# Mutating a minibinder against a Rothia DUF3263 protein

The target is a DUF3263 domain-containing protein from Rothia.

Target sequence: MESEREPTGEVIDAMEQPLSDEDGFEEKTDETREPESDTPTSALTDIEAAIIGLEKRRWKYPGAKEQAIRQQLSLSPIAYYQLLNTMIDTPRVIAVEPALTRRLREHRDNG

Starting binder: SEEEIEEELLRFIYAFLEEGKDMSKEELIKQFRLRVKYGIAQTGDKEIVKMYYKMFEMLVKIVEEQ

The predicted pose of the binder on its target:
Amino acid sequence: MESEREPTGEVIDAMEQPLSDEDGFEEKTDETREPESDTPTSALTDIEAAIIGLEKRRWKYPGAKEQAIRQQLSLSPIAYYQLLNTMIDTPRVIAVEPALTRRLREHRDNG
Amino acid sequence: SEEEIEEELLRFIYAFLEEGKDMSKEELIKQFRLRVKYGIAQTGDKEIVKMYYKMFEMLVKIVEEQ
Repeated sequence: MESEREPTGEVIDAMEQPLSDEDGFEEKTDETREPESDTPTSALTDIEAAIIGLEKRRWKYPGAKEQAIRQQLSLSPIAYYQLLNTMIDTPRVIAVEPALTRRLREHRDNG
Repeated sequence: SEEEIEEELLRFIYAFLEEGKDMSKEELIKQFRLRVKYGIAQTGDKEIVKMYYKMFEMLVKIVEEQ
């Protein structure tokens, strides 16, 4: 595990503090991987980790994202977004991905 | 081309409408708006953002005309 945050804050300290914080995980520019990179993903279920992975990709067309949701996760898009809506408000998920979940909440709530 | 993009947006819209065929117009618009907002959140590309807003406008017109 490995989490992440903020050397900012504190990085590698306690268990739940993975390393860090901003994209500082060394920036693996590898798009397809996000594997383990960073935090100990044992705090997320496999489906949650996969949803986070799809949210971190940049999709040129929304149909491509929904095709990936169906093919890779075997979820309907409705089920995916129901899970995503709950995940971005769930403290355990926020702790693993604070910047992503905050950005999603900001866009959801603004406008 | 712009026509090809619009056709892809329409295919996405109609797939969404079929997925939500049991939803009211209000719920369809609400759920589609969330997908638009989450799509915009994943990108800093202004052209993609414009595409998402155009797609939402298209969905609203289609739903309000039904």

All structures and changes in binding described here are computed, not measured.

## Binder helix 1

The first candidate, Glu19Arg, is predicted to diminish binding. The binder's Glu19 lies against target Pro77 and Ile78 and hydrogen-bonds to the Ile78 backbone, though it sits near the like-charged Glu66. Arginine gives up those contacts and meets another like charge, target Arg70, probably a poor exchange. The starting design remains the parent.

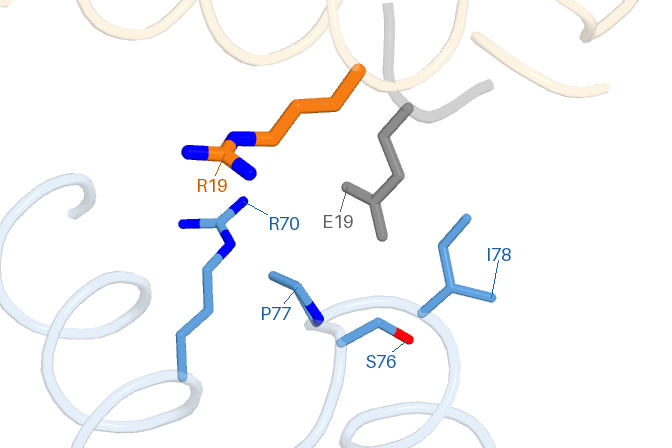
Glu19Arg, with the old side chain in gray, the new in orange, and target Arg70, Ser76, Pro77 and Ile78 in blue. The close-ups each come from a single predicted structure, whose polar contacts are dashed; a bond that most other predictions lack is treated as absent in the text.

Phe12Asn is predicted to boost binding. Phenylalanine rests against target Pro62, Gly63 and Glu66, whereas asparagine hydrogen-bonds to Glu66 and the Pro62 backbone. Binder Glu8, Leu9 and Phe16 also gain contacts, so a smaller side chain may let the helix settle better. This candidate becomes the parent.

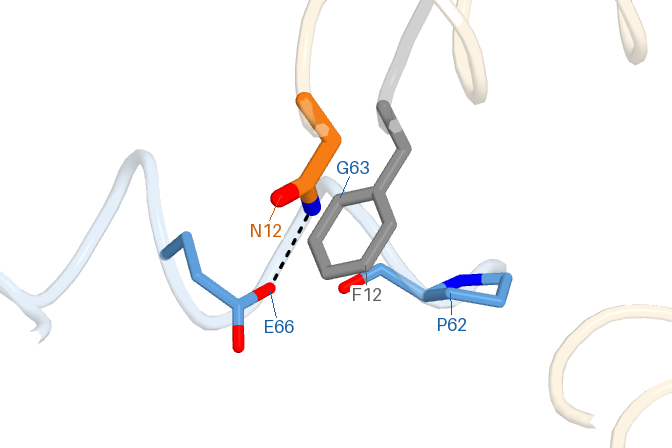
Phe12Asn beside target Pro62, Gly63 and Glu66.

## Binder helix 2

Together, Gln31Tyr + Lys37Tyr greatly diminish predicted binding. Tyr31 makes fuller contact with target Gln82, but Tyr37 keeps only Gly111, losing lysine's contacts with target His107 and Arg108, including a backbone hydrogen bond. Binder Asn12 also loses its bond to Glu66. Removing the lysine is a plausible cause, though neither mutation is tested alone.

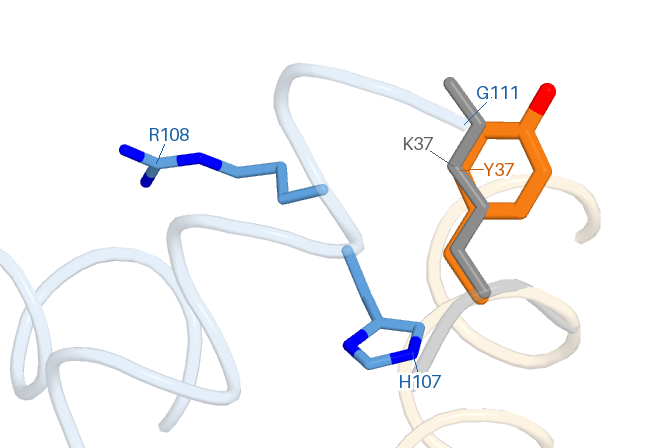
Lys37Tyr with target His107, Arg108 and Gly111.

Gln31Glu leaves predicted binding about the same. Glutamine only grazes target Gln82, and glutamate merely brushes Ile78, Tyr81 and Gln82, apparently finding no partner for its charge. The parent is retained.

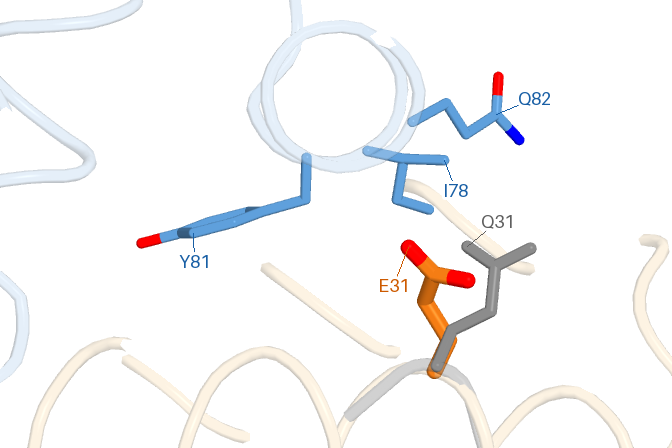
Gln31Glu near target Ile78, Tyr81 and Gln82.

With Leu34Tyr, modelled binding is essentially unchanged. Either side chain leans on target Arg108, and the ring adds no new partner, so leucine stays.

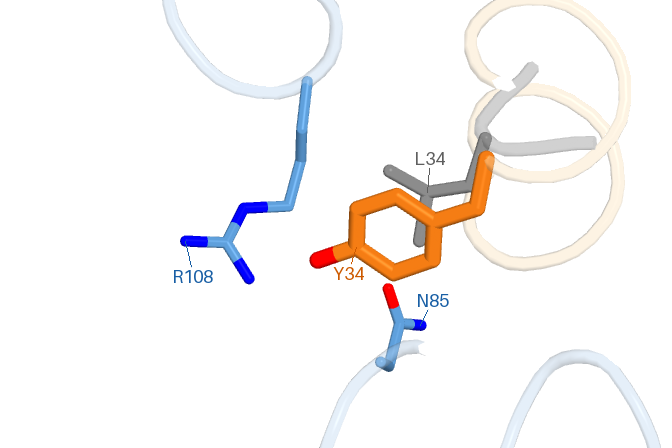
Leu34Tyr beside target Asn85 and Arg108.

Tyr38Phe is predicted to boost binding and is carried forward. Both rings nestle among target Tyr81, Leu84, Ile88, Leu104 and Arg108, a largely hydrophobic pocket. Removing the hydroxyl turns a hydrogen bond with target Asn85 into a simple contact, suggesting that the ring is what matters. Elsewhere, binder Gln31, Arg33 and Leu34 gain contacts, which may contribute to the improvement.

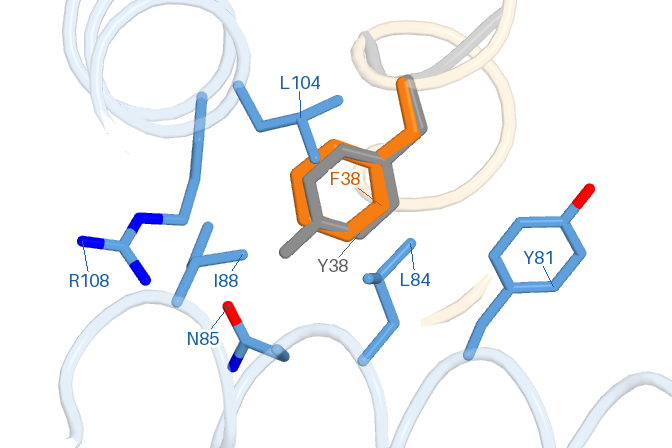
Tyr38Phe among target Tyr81, Leu84, Asn85, Ile88, Leu104 and Arg108, with the old binder laid onto the new pose.

Against this new parent, Leu34Ser is predicted to diminish binding. Leucine now touches both Asn85 and Arg108 of the target, while serine holds neither steadily, probably because it is too short. The mutation is dropped.

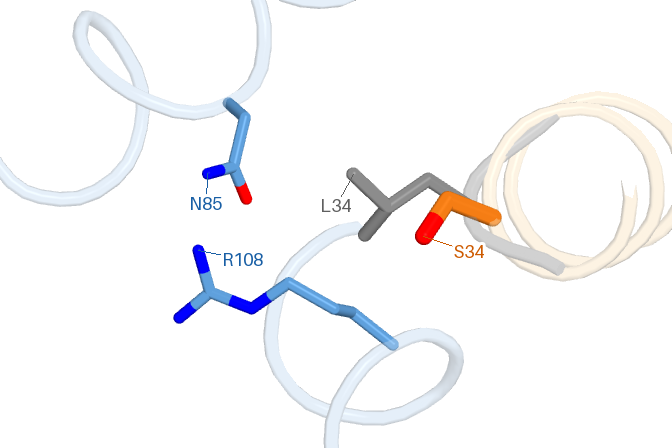
Leu34Ser with target Asn85 and Arg108.

Phe38His is predicted to diminish binding sharply. Of the pocket that surrounds phenylalanine, histidine contacts only target Tyr81, and the binder shifts its pose. Its smaller, more polar ring likely makes a poor neighbor for target Leu84, Ile88 and Leu104. Phe38 stays.

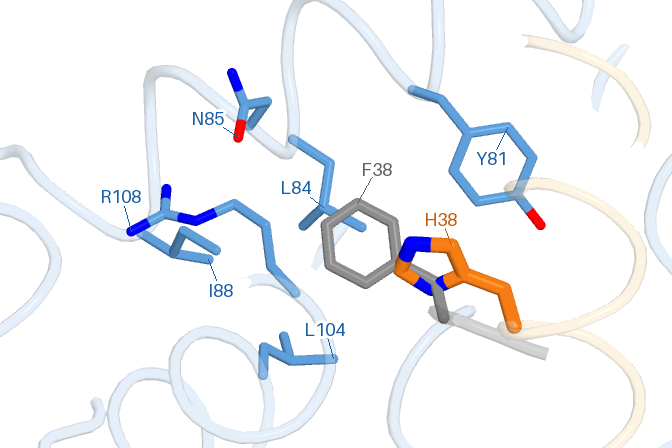
Phe38His with target Tyr81, Leu84, Asn85, Ile88, Leu104 and Arg108.

## Contacts across the three binder helices

The candidate Glu19Tyr + Arg33Val diminishes predicted binding and is set aside. In the parent, Glu19 forms a salt bridge with target Arg70, and Arg33 hydrogen-bonds to the target's Gly111 backbone. Tyr19 instead lies against target Ser76 and Pro77, and Val33 makes no lasting contact. Either lost polar interaction could be responsible.

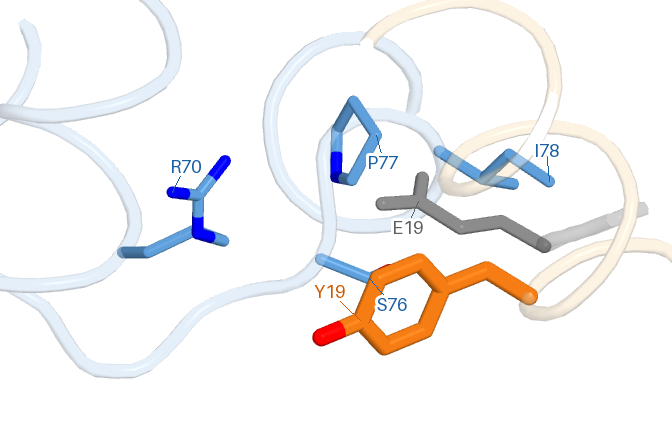
Glu19Tyr near target Arg70, Ser76, Pro77 and Ile78.

Phe16Leu is predicted to diminish binding, so phenylalanine remains. Both residues touch target Ile78, and that contact alone does not explain the result. Binder Asn12 and Arg33 lose hydrogen bonds, hinting that the broader ring helps seat the binder.

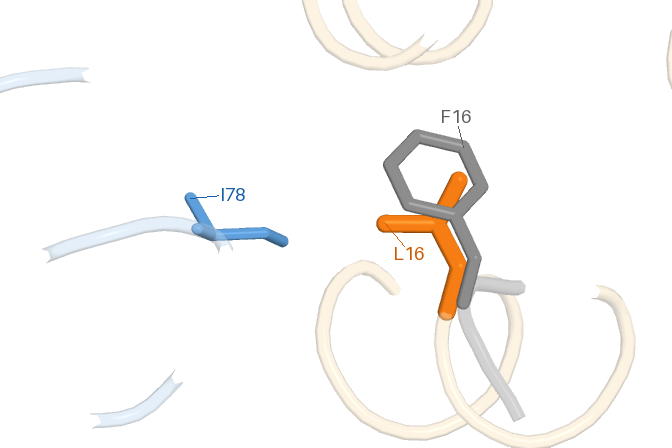
Phe16Leu beside target Ile78.

On helix 3, Tyr52Ala diminishes computed binding. Tyrosine lies against target Pro62, a common pairing of rings, while alanine has no steady contact. Its methyl group is presumably too small to cover the proline, and the parent stands.

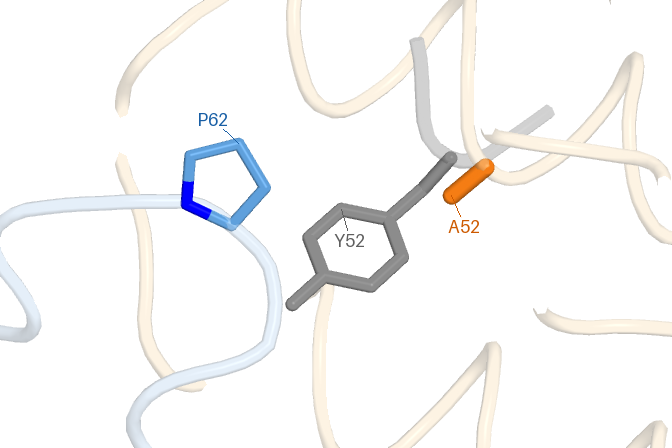
Tyr52Ala near target Pro62.

Arg35Val + Gln42Tyr, both on helix 2, are predicted to diminish binding greatly. Val35 still touches target Tyr81 but cannot keep arginine's salt bridge to Glu66. Tyr42 leaves the target's Glu55 backbone for Arg58, Leu100 and Arg103, while binder Asn12, Arg33 and Lys37 lose hydrogen bonds. The damage cannot be assigned to one mutation, and neither is kept.

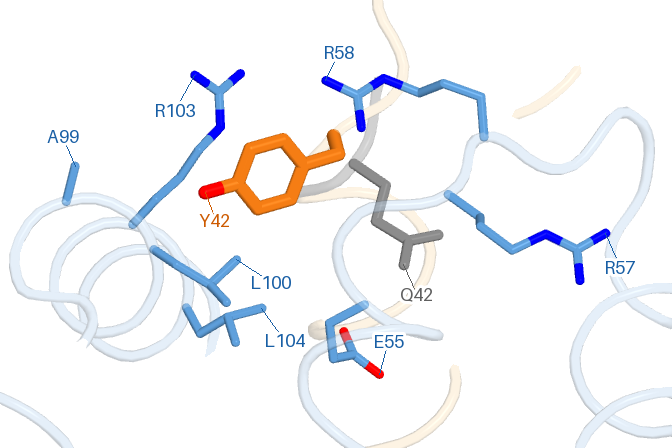
Gln42Tyr with target residues including Glu55, Arg58, Leu100 and Arg103.

Tyr52Gln has little effect on predicted binding, and tyrosine is retained. Glutamine only skims target Pro62, and binder Met51 loses its contact there. Set beside alanine, this suggests that the position needs some length but not necessarily a ring.

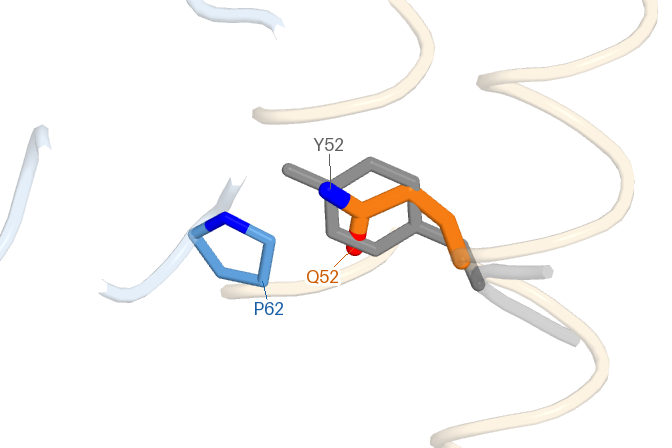
Tyr52Gln beside target Pro62.

For Leu34Phe, predicted binding holds level. Phenylalanine meets target Asn85 and Arg108 just as leucine does, so leucine stays. With the tyrosine and serine results, this points to a need for bulk with little preference for shape.

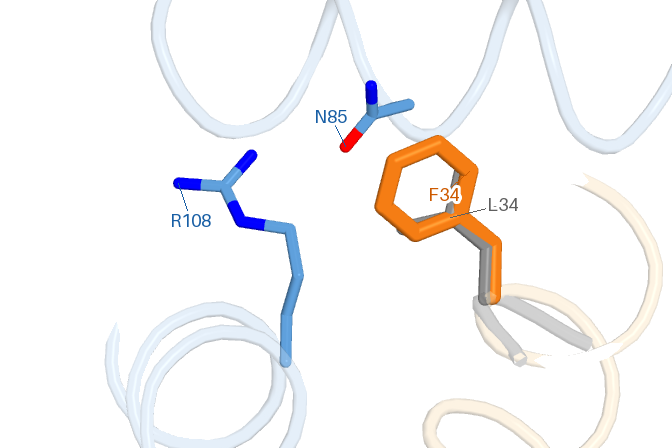
Leu34Phe with target Asn85 and Arg108.

## The pocket and its surroundings

Asn12Ile + Gln31Trp is predicted to boost binding and becomes the parent. Ile12 trades a hydrogen bond with target Glu66 for close contact with Pro62, Gly63 and Glu66, the same patch the bulkier Phe12 covered. Trp31 extends from target Gln82 to Asn85. The added packing may outweigh the loss of binder Arg35's salt bridge and Arg33's hydrogen bond, but neither mutation can be credited alone.

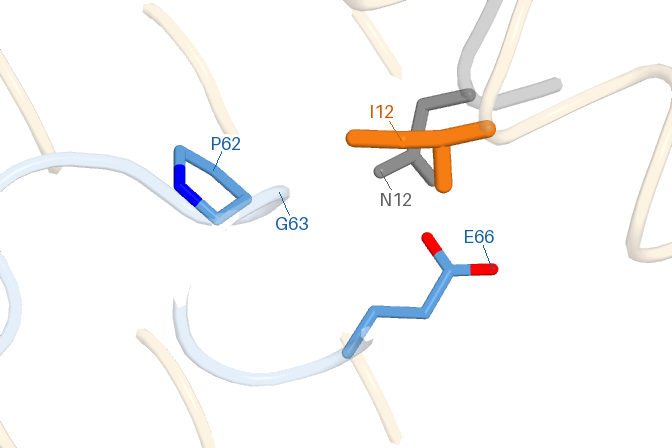
Asn12Ile beside target Pro62, Gly63 and Glu66.

Gln42Leu leaves modelled binding much as it was. Glutamine hydrogen-bonds to target Lys65 and the backbones of Leu54, Glu55 and Arg57, whereas leucine rests against Leu100 and Arg103. Nonpolar contact seems to compensate for the lost polar network. The parent keeps Gln42.

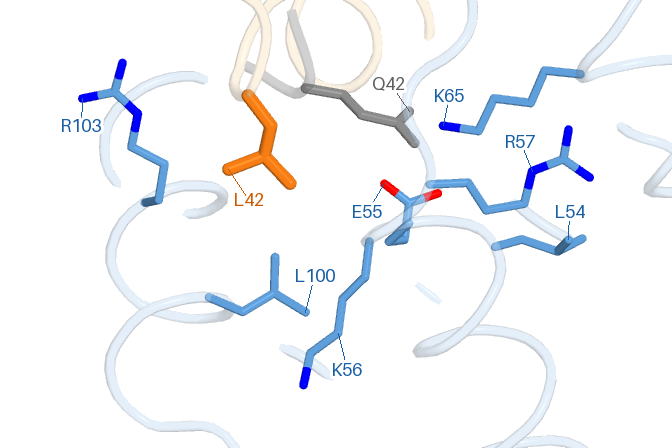
Gln42Leu with target residues including Leu54, Glu55, Arg57, Lys65, Leu100 and Arg103.

Phe38Tyr, which restores the starting residue, makes no clear difference to predicted binding and is not adopted. The ring fills the same pocket and regains its hydrogen bond to target Asn85. Phenylalanine's earlier advantage may therefore depend on the surrounding sequence, though the pocket contacts do not show why.

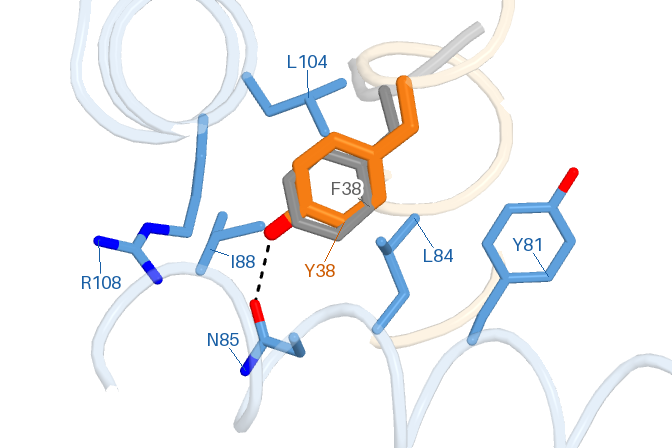
Phe38Tyr among target Tyr81, Leu84, Asn85, Ile88, Leu104 and Arg108.

## The whole interface

The best design carries Phe12Ile + Gln31Trp + Tyr38Phe and is predicted to bind far better than the start, with a confidently modelled interface.

Final binder: SEEEIEEELLRIIYAFLEEGKDMSKEELIKWFRLRVKFGIAQTGDKEIVKMYYKMFEMLVKIVEEQ

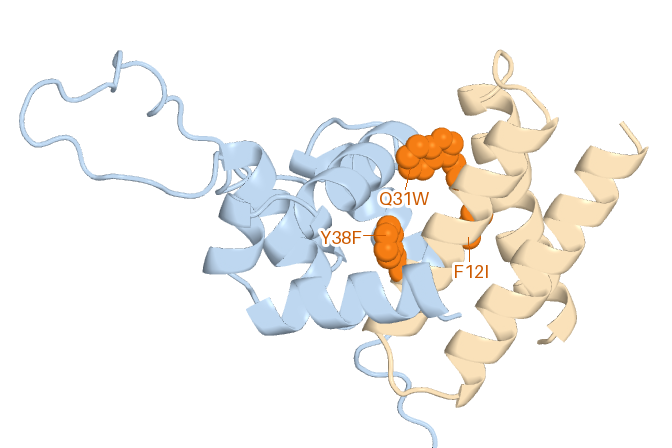
The final complex, with the target in pale blue, the binder in pale orange, and side chains that differ from the start as orange spheres.

The predictions favor a phenylalanine or tyrosine at binder position 38, anchored in the target pocket lined by Tyr81, Leu84, Ile88 and Leu104. Around it, they favor a bulky residue at 34 against target Arg108, phenylalanine over leucine at 16 against target Ile78, and tyrosine or glutamine at 52 near target Pro62. Binder Ile12 and Trp31 are supported as a pair.

Among the binder's polar residues, the predictions favor keeping Glu19 and, less certainly, Arg35 and Lys37, which are replaced only in double mutants. Position 42 accepts either hydrogen-bonding glutamine or nonpolar leucine. They argue against histidine in the pocket, very short side chains at 34 or 52, and arginine at 19 beside target Arg70.